Engineer: The target is an S-layer homology domain-containing protein from Butyricicoccus sp. AM05-1: MTPYPRQWAKRKGHLRFPFLFELLPFPNITREQLAAMLYRYAGEPDGVADLSAYTDAGSVSAYAEKAVQWCVKNGILTGKTSSTLAPKATATRAECAAMLQRFAAL

The starting antibody Fv, numbered sequentially along each chain, is: VH: QVQLVQSGAEVKKPGSSVKVSCKASGYTSHGDTDNWVRQAPGQGLEWMGEINPYIDDTYYNEKFKAKATITADKSTSTAYMELSSLRSEDTAVYYCARMVANPYGEMKYWGQGTTVTVSS VL: DIQMTQSPSSLSASVGDRVTITCRASQDISKWLNWYQQKPGKAPKLLIYYASNLESGVPSRFSGSGSGTDFTFTISSLQPEDIATYFCQQHGRSPYTFGGGTKVEIK

Computed backbone of the complex, before any changes:
Amino acid sequence: MTPYPRQWAKRKGHLRFPFLFELLPFPNITREQLAAMLYRYAGEPDGVADLSAYTDAGSVSAYAEKAVQWCVKNGILTGKTSSTLAPKATATRAECAAMLQRFAAL
Amino acid sequence: QVQLVQSGAEVKKPGSSVKVSCKASGYTSHGDTDNWVRQAPGQGLEWMGEINPYIDDTYYNEKFKAKATITADKSTSTAYMELSSLRSEDTAVYYCARMVANPYGEMKYWGQGTTVTVSS
Amino acid sequence: DIQMTQSPSSLSASVGDRVTITCRASQDISKWLNWYQQKPGKAPKLLIYYASNLESGVPSRFSGSGSGTDFTFTISSLQPEDIATYFCQQHGRSPYTFGGGTKVEIK
Repeated sequence: MTPYPRQWAKRKGHLRFPFLFELLPFPNITREQLAAMLYRYAGEPDGVADLSAYTDAGSVSAYAEKAVQWCVKNGILTGKTSSTLAPKATATRAECAAMLQRFAAL
Repeated sequence: QVQLVQSGAEVKKPGSSVKVSCKASGYTSHGDTDNWVRQAPGQGLEWMGEINPYIDDTYYNEKFKAKATITADKSTSTAYMELSSLRSEDTAVYYCARMVANPYGEMKYWGQGTTVTVSS
Repeated sequence: DIQMTQSPSSLSASVGDRVTITCRASQDISKWLNWYQQKPGKAPKLLIYYASNLESGVPSRFSGSGSGTDFTFTISSLQPEDIATYFCQQHGRSPYTFGGGTKVEIK
């Protein structure tokens, strides 16, 4: 299973192959699950965002609330529409790539 | 369509621990979460925490964070909750409940409950 | 934490009566509210989700309404099998919290 490294920011600014390999066992990962995994990999940093513009923010699971807020604050996770996050929706391959790219650019 | 079956009643002494299991059968989605809810005798319901077994991620109600440890075993479709350092105040029925992965947050399926009695 | 204040704590009504139970949330929870029925010795049973959606297989005499902080649960015509304790529960923000319950009895 995925280890819990603390030093994502100390790498050379690129996603490493071992991190991408750890995502391979999770086909059909949801948007909130991916946010939770990225948040754990980053060391669970502080960061809140006001999600009240999204009418479905309350559908975010308790375990993912901080992760989704952190990912939204840092531009890693964006709305599916102007008013919805769709946290329970399966992340497409393109969405996973975009979120990983944004994560790596931090 | 999902059934949750919990382990049997436990009688425990103060200071000991107990591990309650919750085995799921039937259809399961990767986004479902397993939740633990306690009900002390004659009292209301208290949410203790949840786990998403697919990514092995948990969240605890702060009130229970030092008391409870929630885990899951995907290979057996079983969630667990361990209570440590039992006291008489921990006497309660403990339920597992599954919140299905849909946009509305249905906590739809409930186990039958496990009675834990803590007495000298 | 979001407190859920449920009223009344108990009520007694005749078969066929309209029964109304209310929940008030200490903060805006939009429609992220469920209603449960619990009979003695049994697990809670979900009746209403998302404030107003009837769960599959639940009789149409049960209904829910409300948004924000004020929510209402109604049994349009009370039946003998409806003797139970009823709970509201919010899940819009962790920790999830329940109302104190309403015990419904037949006169």

Analyst: All structures and binding changes here are computed predictions, not lab measurements.

Engineer: The first round swaps Y to R at VH position 54, N to H at VH position 102 and Y to K at VL position 96. VH Y54 meets target F26 and hydrogen-bonds to P27's backbone, VH N102 grazes target K88, and VL Y96 both touches and hydrogen-bonds to target A62. Does this reduce affinity?

Analyst: Yes, predicted affinity falls sharply, and no reliable binding arrangement emerges. Replacing two contacting rings with positive charges is probably costly, but the effects can't be separated.

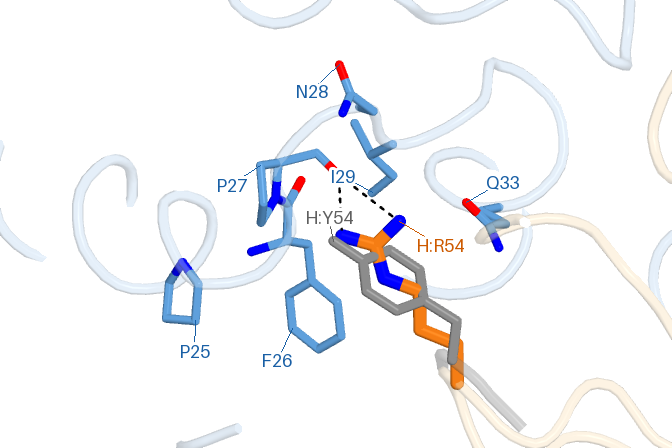
Y to R at VH position 54 near target F26 and P27, with old side chains gray, new ones orange and target residues blue. Only one of the repeated predictions is pictured each time, with dashes for its possible hydrogen bonds; the text counts only contacts that most of the models share.

Engineer: Next come Y to L at VH position 54, W to S at VL position 32 and H to S at VL position 91. VL W32 covers target D56, G58 and S59, while H91 brushes G58. Which binds more strongly, variant or baseline?

Analyst: The baseline is predicted far stronger, and the variant's placement is uncertain. All three side chains shrink, which may remove too much contact surface.

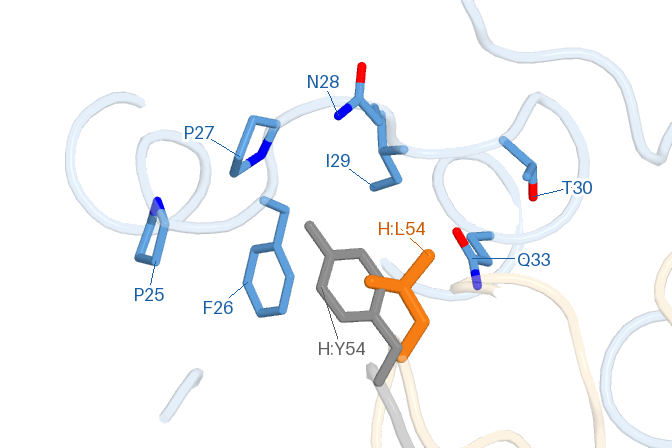
Y to L at VH position 54, overlaid on the baseline pose near target F26 and P27.

Engineer: Take N to Q at VH position 52, in CDR-H2. The asparagine hydrogen-bonds to target Q33 and touches Y63. Does the hold weaken?

Analyst: No, the modelled hold becomes firmer, making this the baseline. Glutamine gives up the hydrogen bond but rests against both residues. Its extra carbon may fill the space better.

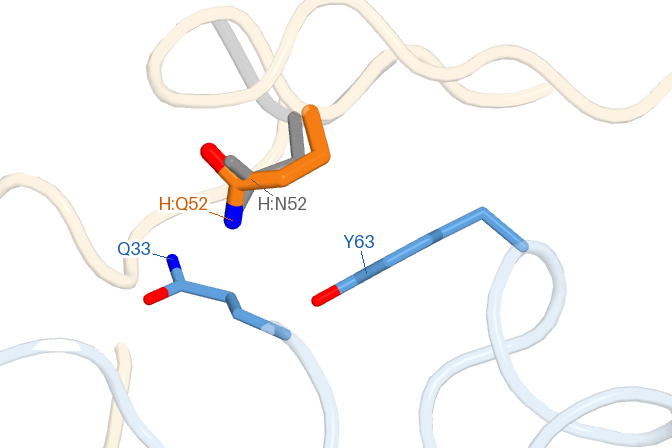
N to Q at VH position 52, beside target Q33 and Y63.

Engineer: Now VH takes Y to M at position 54, D to Q at position 57 and N to Y at position 102. Its D57 lies against target R40 and Y63. Does affinity drop?

Analyst: Yes, the predicted drop is large, with no dependable pose. Losing the tyrosine's hydrogen bond or the negative charge beside R40 might contribute.

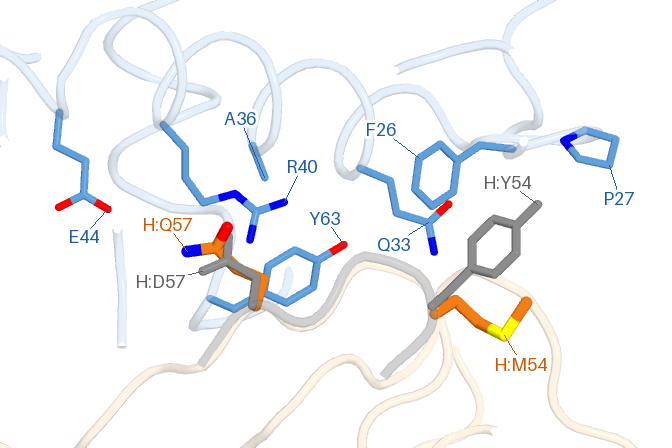
Y to M at VH position 54 and D to Q at VH position 57, overlaid on the baseline pose near target F26 and R40.

Engineer: How does Y to K at VH position 59 rank? That tyrosine leans on target A62 and Y63.

Analyst: The baseline is expected to bind much more strongly, and the variant finds no convincing fit. A flexible, charged lysine probably substitutes poorly for a flat ring on this largely nonpolar patch.

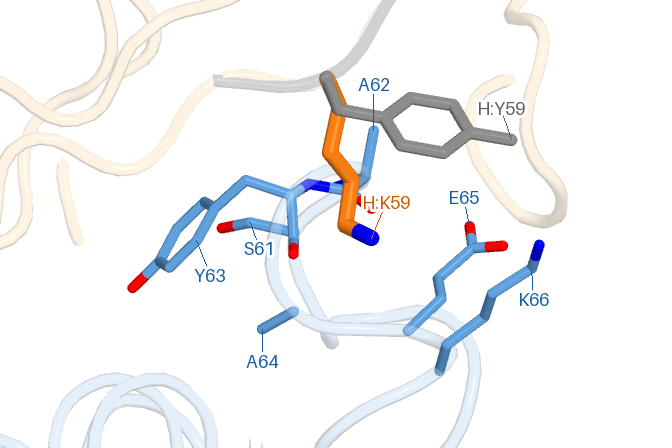
Y to K at VH position 59, overlaid on the baseline pose near target A62 and Y63.

Engineer: VH E50 hydrogen-bonds to the backbone of target A62 and Y63. Does E to L at position 50 loosen the hold?

Analyst: Yes, the predicted hold is greatly reduced, and the docking becomes uncertain. Leucine's side chain cannot accept hydrogen bonds, so it likely leaves those backbone groups without a partner.

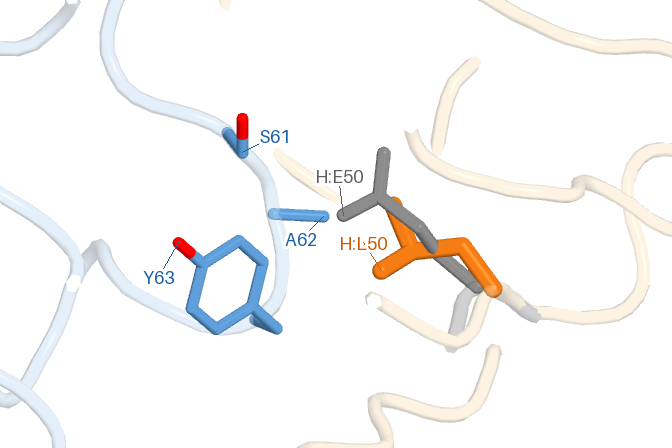
E to L at VH position 50, overlaid on the baseline pose near target A62 and Y63.

Engineer: Consider D to E at VH position 56, D to G at VH position 57 and S to R at VL position 94. VH D56's backbone bonds to target R40, and VL S94 touches target A62 and hydrogen-bonds to E65. Is affinity reduced?

Analyst: Yes, computed affinity is far lower, without a trustworthy pose. Arginine may crowd the serine's site, and glycine removes a contacting side chain, but neither is tested alone.

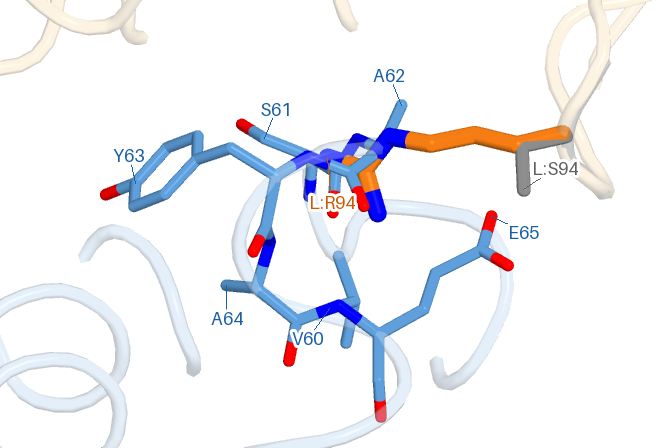
S to R at VL position 94, overlaid on the baseline pose near target A62 and E65.

Engineer: Rank G to A at VH position 31, D to I at VH position 57 and H to N at VL position 91. The glycine skims target Q33, the aspartate meets R40 and Y63, and the histidine skims G58.

Analyst: The variant is predicted stronger and becomes the baseline, keeping all three. VH I57 adds target A36 to its contacts, and VH P103 gains a backbone hydrogen bond to target S59. VH A31 and VL N91 make only faint contact. Better nonpolar packing is plausible, though the credit belongs to the set.

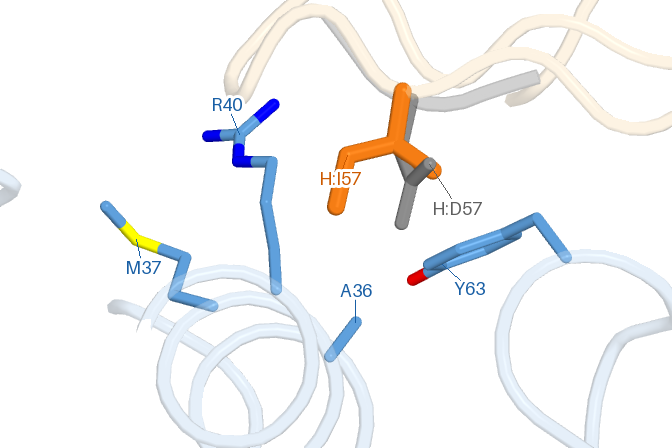
D to I at VH position 57, among target A36, R40 and Y63.

Engineer: What about D to N at VH position 56, I to P at VH position 57 and Y to L at VL position 96? The old residues reach target R40, A36, Y63 and A62 between them. Does the hold suffer?

Analyst: Yes, heavily, in the prediction. VH N56 and VL L96 have no stable contact, VH P57 keeps only Y63, and VH Y54 loses its bond to target P27. Proline may distort CDR-H2, while leucine lacks tyrosine's hydroxyl.

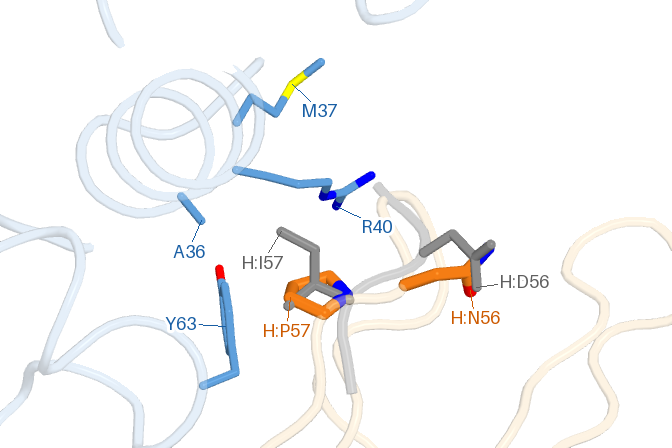
I to P at VH position 57 and D to N at VH position 56, near target R40 and Y63.

Engineer: Another round has D to E at VH position 56, S to D at VL position 94 and Y to P at VL position 96. The old residues bond to target R40, E65 and A62, respectively. Does affinity fall?

Analyst: Yes, predicted affinity falls steeply, and the complex is poorly defined. Aspartate could repel E65, and proline cannot supply the tyrosine's hydrogen bond.

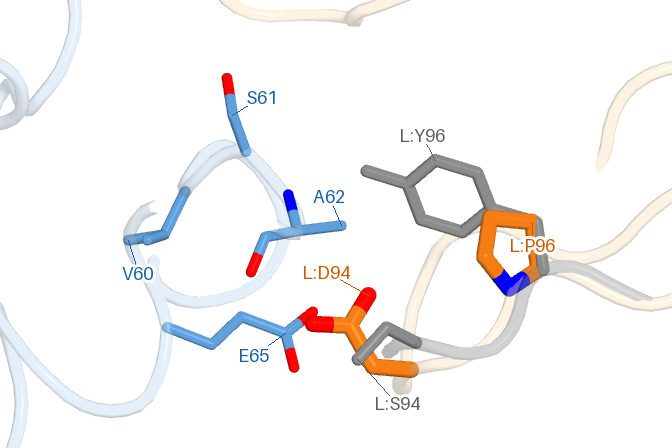
S to D at VL position 94 and Y to P at VL position 96, overlaid on the baseline pose near target A62 and E65.

Engineer: In VH, compare E to D at position 50, Y to I at position 54 and Y to F at position 59 with the baseline. E50 and Y59 meet target A62 and Y63, while Y54 meets F26 and P27.

Analyst: The baseline is modelled as far stronger, and the variant has no clear placement. Even similar residues differ: aspartate may fall short of the backbone that glutamate reaches. No single swap can be blamed.

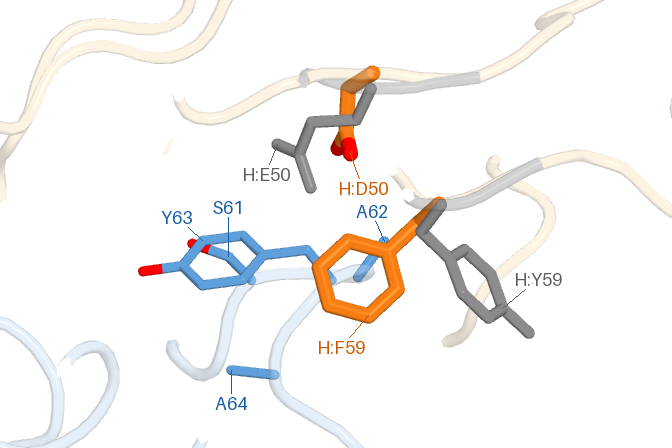
Y to F at VH position 59 and E to D at VH position 50, overlaid on the baseline pose near target A62 and Y63.

Engineer: Next are H to M at VH position 30, P to T at VH position 103 and W to H at VL position 32. The histidine bonds to target N28 and Q33, the proline's backbone bonds to S59, and the tryptophan covers D56, G58 and S59. Is the hold reduced?

Analyst: Yes, the expected hold is much weaker. VH M30 trades N28 for target F26, P27 and I29, VH T103 makes only light contact, and VL H32 adds bonds to the target backbone at T55 and G58. However, CDR-H2 loses its contact with A36 and hydrogen bonds to P27 and R40, which may outweigh those gains.

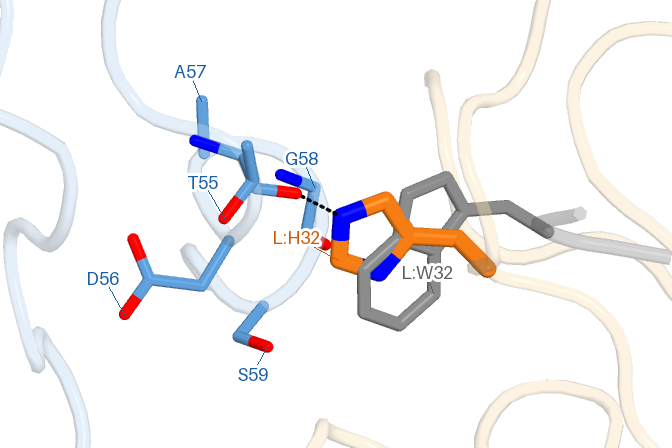
W to H at VL position 32, beside target T55, D56, G58 and S59.

Engineer: VH E106, in CDR-H3, makes no lasting target contact. Does E to M at position 106 reduce affinity?

Analyst: No, predicted affinity stays about the same, so the baseline stands. Methionine doesn't engage the target either, which probably explains it.

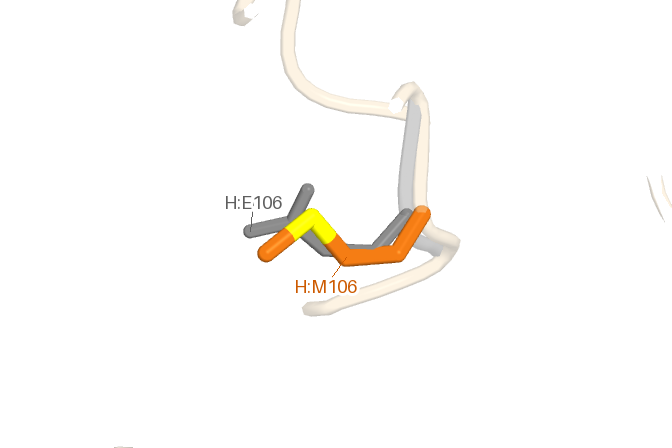
E to M at VH position 106, with no target residue close enough to draw.

Engineer: How does Y to I at VH position 54 rank alone, given the tyrosine's contacts with target F26 and P27?

Analyst: The baseline is predicted stronger. Isoleucine still touches F26 but loses the hydrogen bond to P27's backbone, suggesting that nonpolar contact does only part of the job.

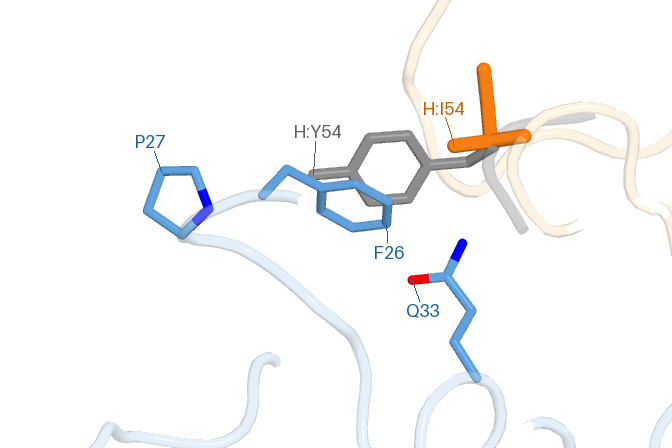
Y to I at VH position 54, beside target F26 and P27.

Engineer: Does P to N at VH position 103 weaken the hold? The proline's backbone bonds to target S59.

Analyst: No, the computed hold is essentially unaffected, and the baseline stays. Asparagine only brushes S59, so that bond seems dispensable.

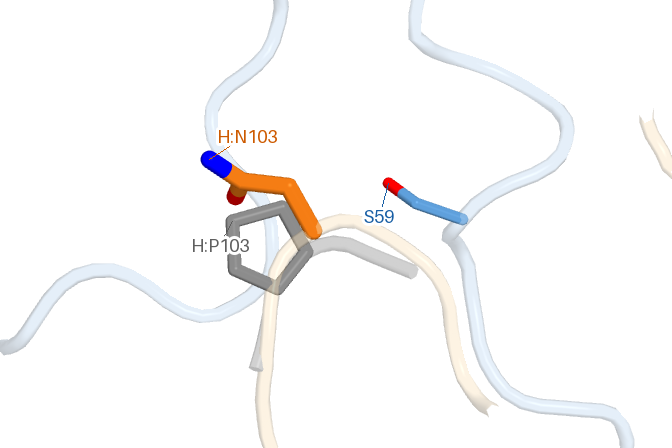
P to N at VH position 103, beside target S59.

Engineer: VH I57 nestles against target A36, R40 and Y63. Does I to Q at position 57 reduce affinity?

Analyst: Yes, predicted affinity drops greatly. Glutamine loses A36 and the pose shifts, separating VH H30 from target N28 and VH Q52 from target Q33. Isoleucine's compact, branched shape probably fits better. Polarity alone can't explain it, since aspartate was tolerated earlier.

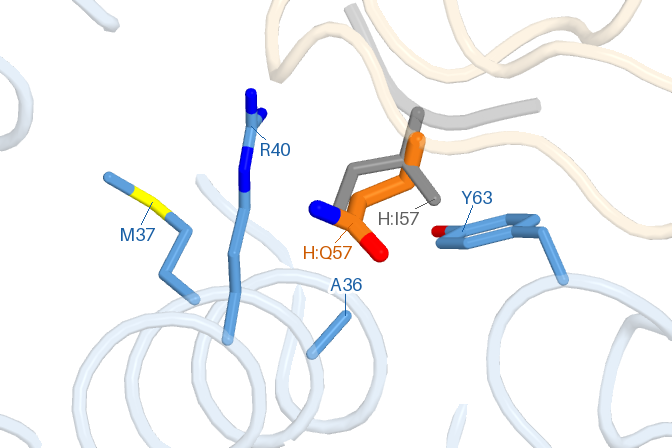
I to Q at VH position 57, among target A36, R40 and Y63.

Engineer: Which design comes out best overall?

Analyst: It carries G to A at position 31, N to Q at position 52 and D to I at position 57 in VH, plus H to N at position 91 in VL. It is predicted to bind far better than the start, with a confidently modelled interface.

Its sequence is: VH: QVQLVQSGAEVKKPGSSVKVSCKASGYTSHADTDNWVRQAPGQGLEWMGEIQPYIDITYYNEKFKAKATITADKSTSTAYMELSSLRSEDTAVYYCARMVANPYGEMKYWGQGTTVTVSS VL: DIQMTQSPSSLSASVGDRVTITCRASQDISKWLNWYQQKPGKAPKLLIYYASNLESGVPSRFSGSGSGTDFTFTISSLQPEDIATYFCQQNGRSPYTFGGGTKVEIK

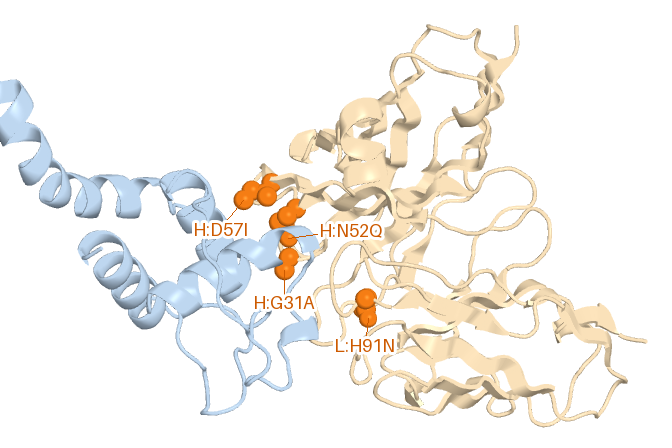
The final complex, with the target pale blue, the binder pale orange and changed side chains as orange spheres.

Engineer: What does this target want from a binder?

Analyst: The predictions favor surrounding target A62 and Y63, with VH E50 accepting backbone hydrogen bonds and VH Y59 supplying a ring. They favor glutamine at VH 52 against target Q33, tyrosine at VH 54 for both F26 and P27, and nonpolar isoleucine at VH 57 against A36, R40 and Y63. VH H30 and D56 and VL W32, S94 and Y96 also look worth keeping, though they change only in combinations. VH 103 and 106 appear tolerant. The predictions argue against leucine at VH 50, isoleucine at 54, glutamine at 57 and lysine at 59, and against gaining peripheral contacts at the expense of CDR-H2.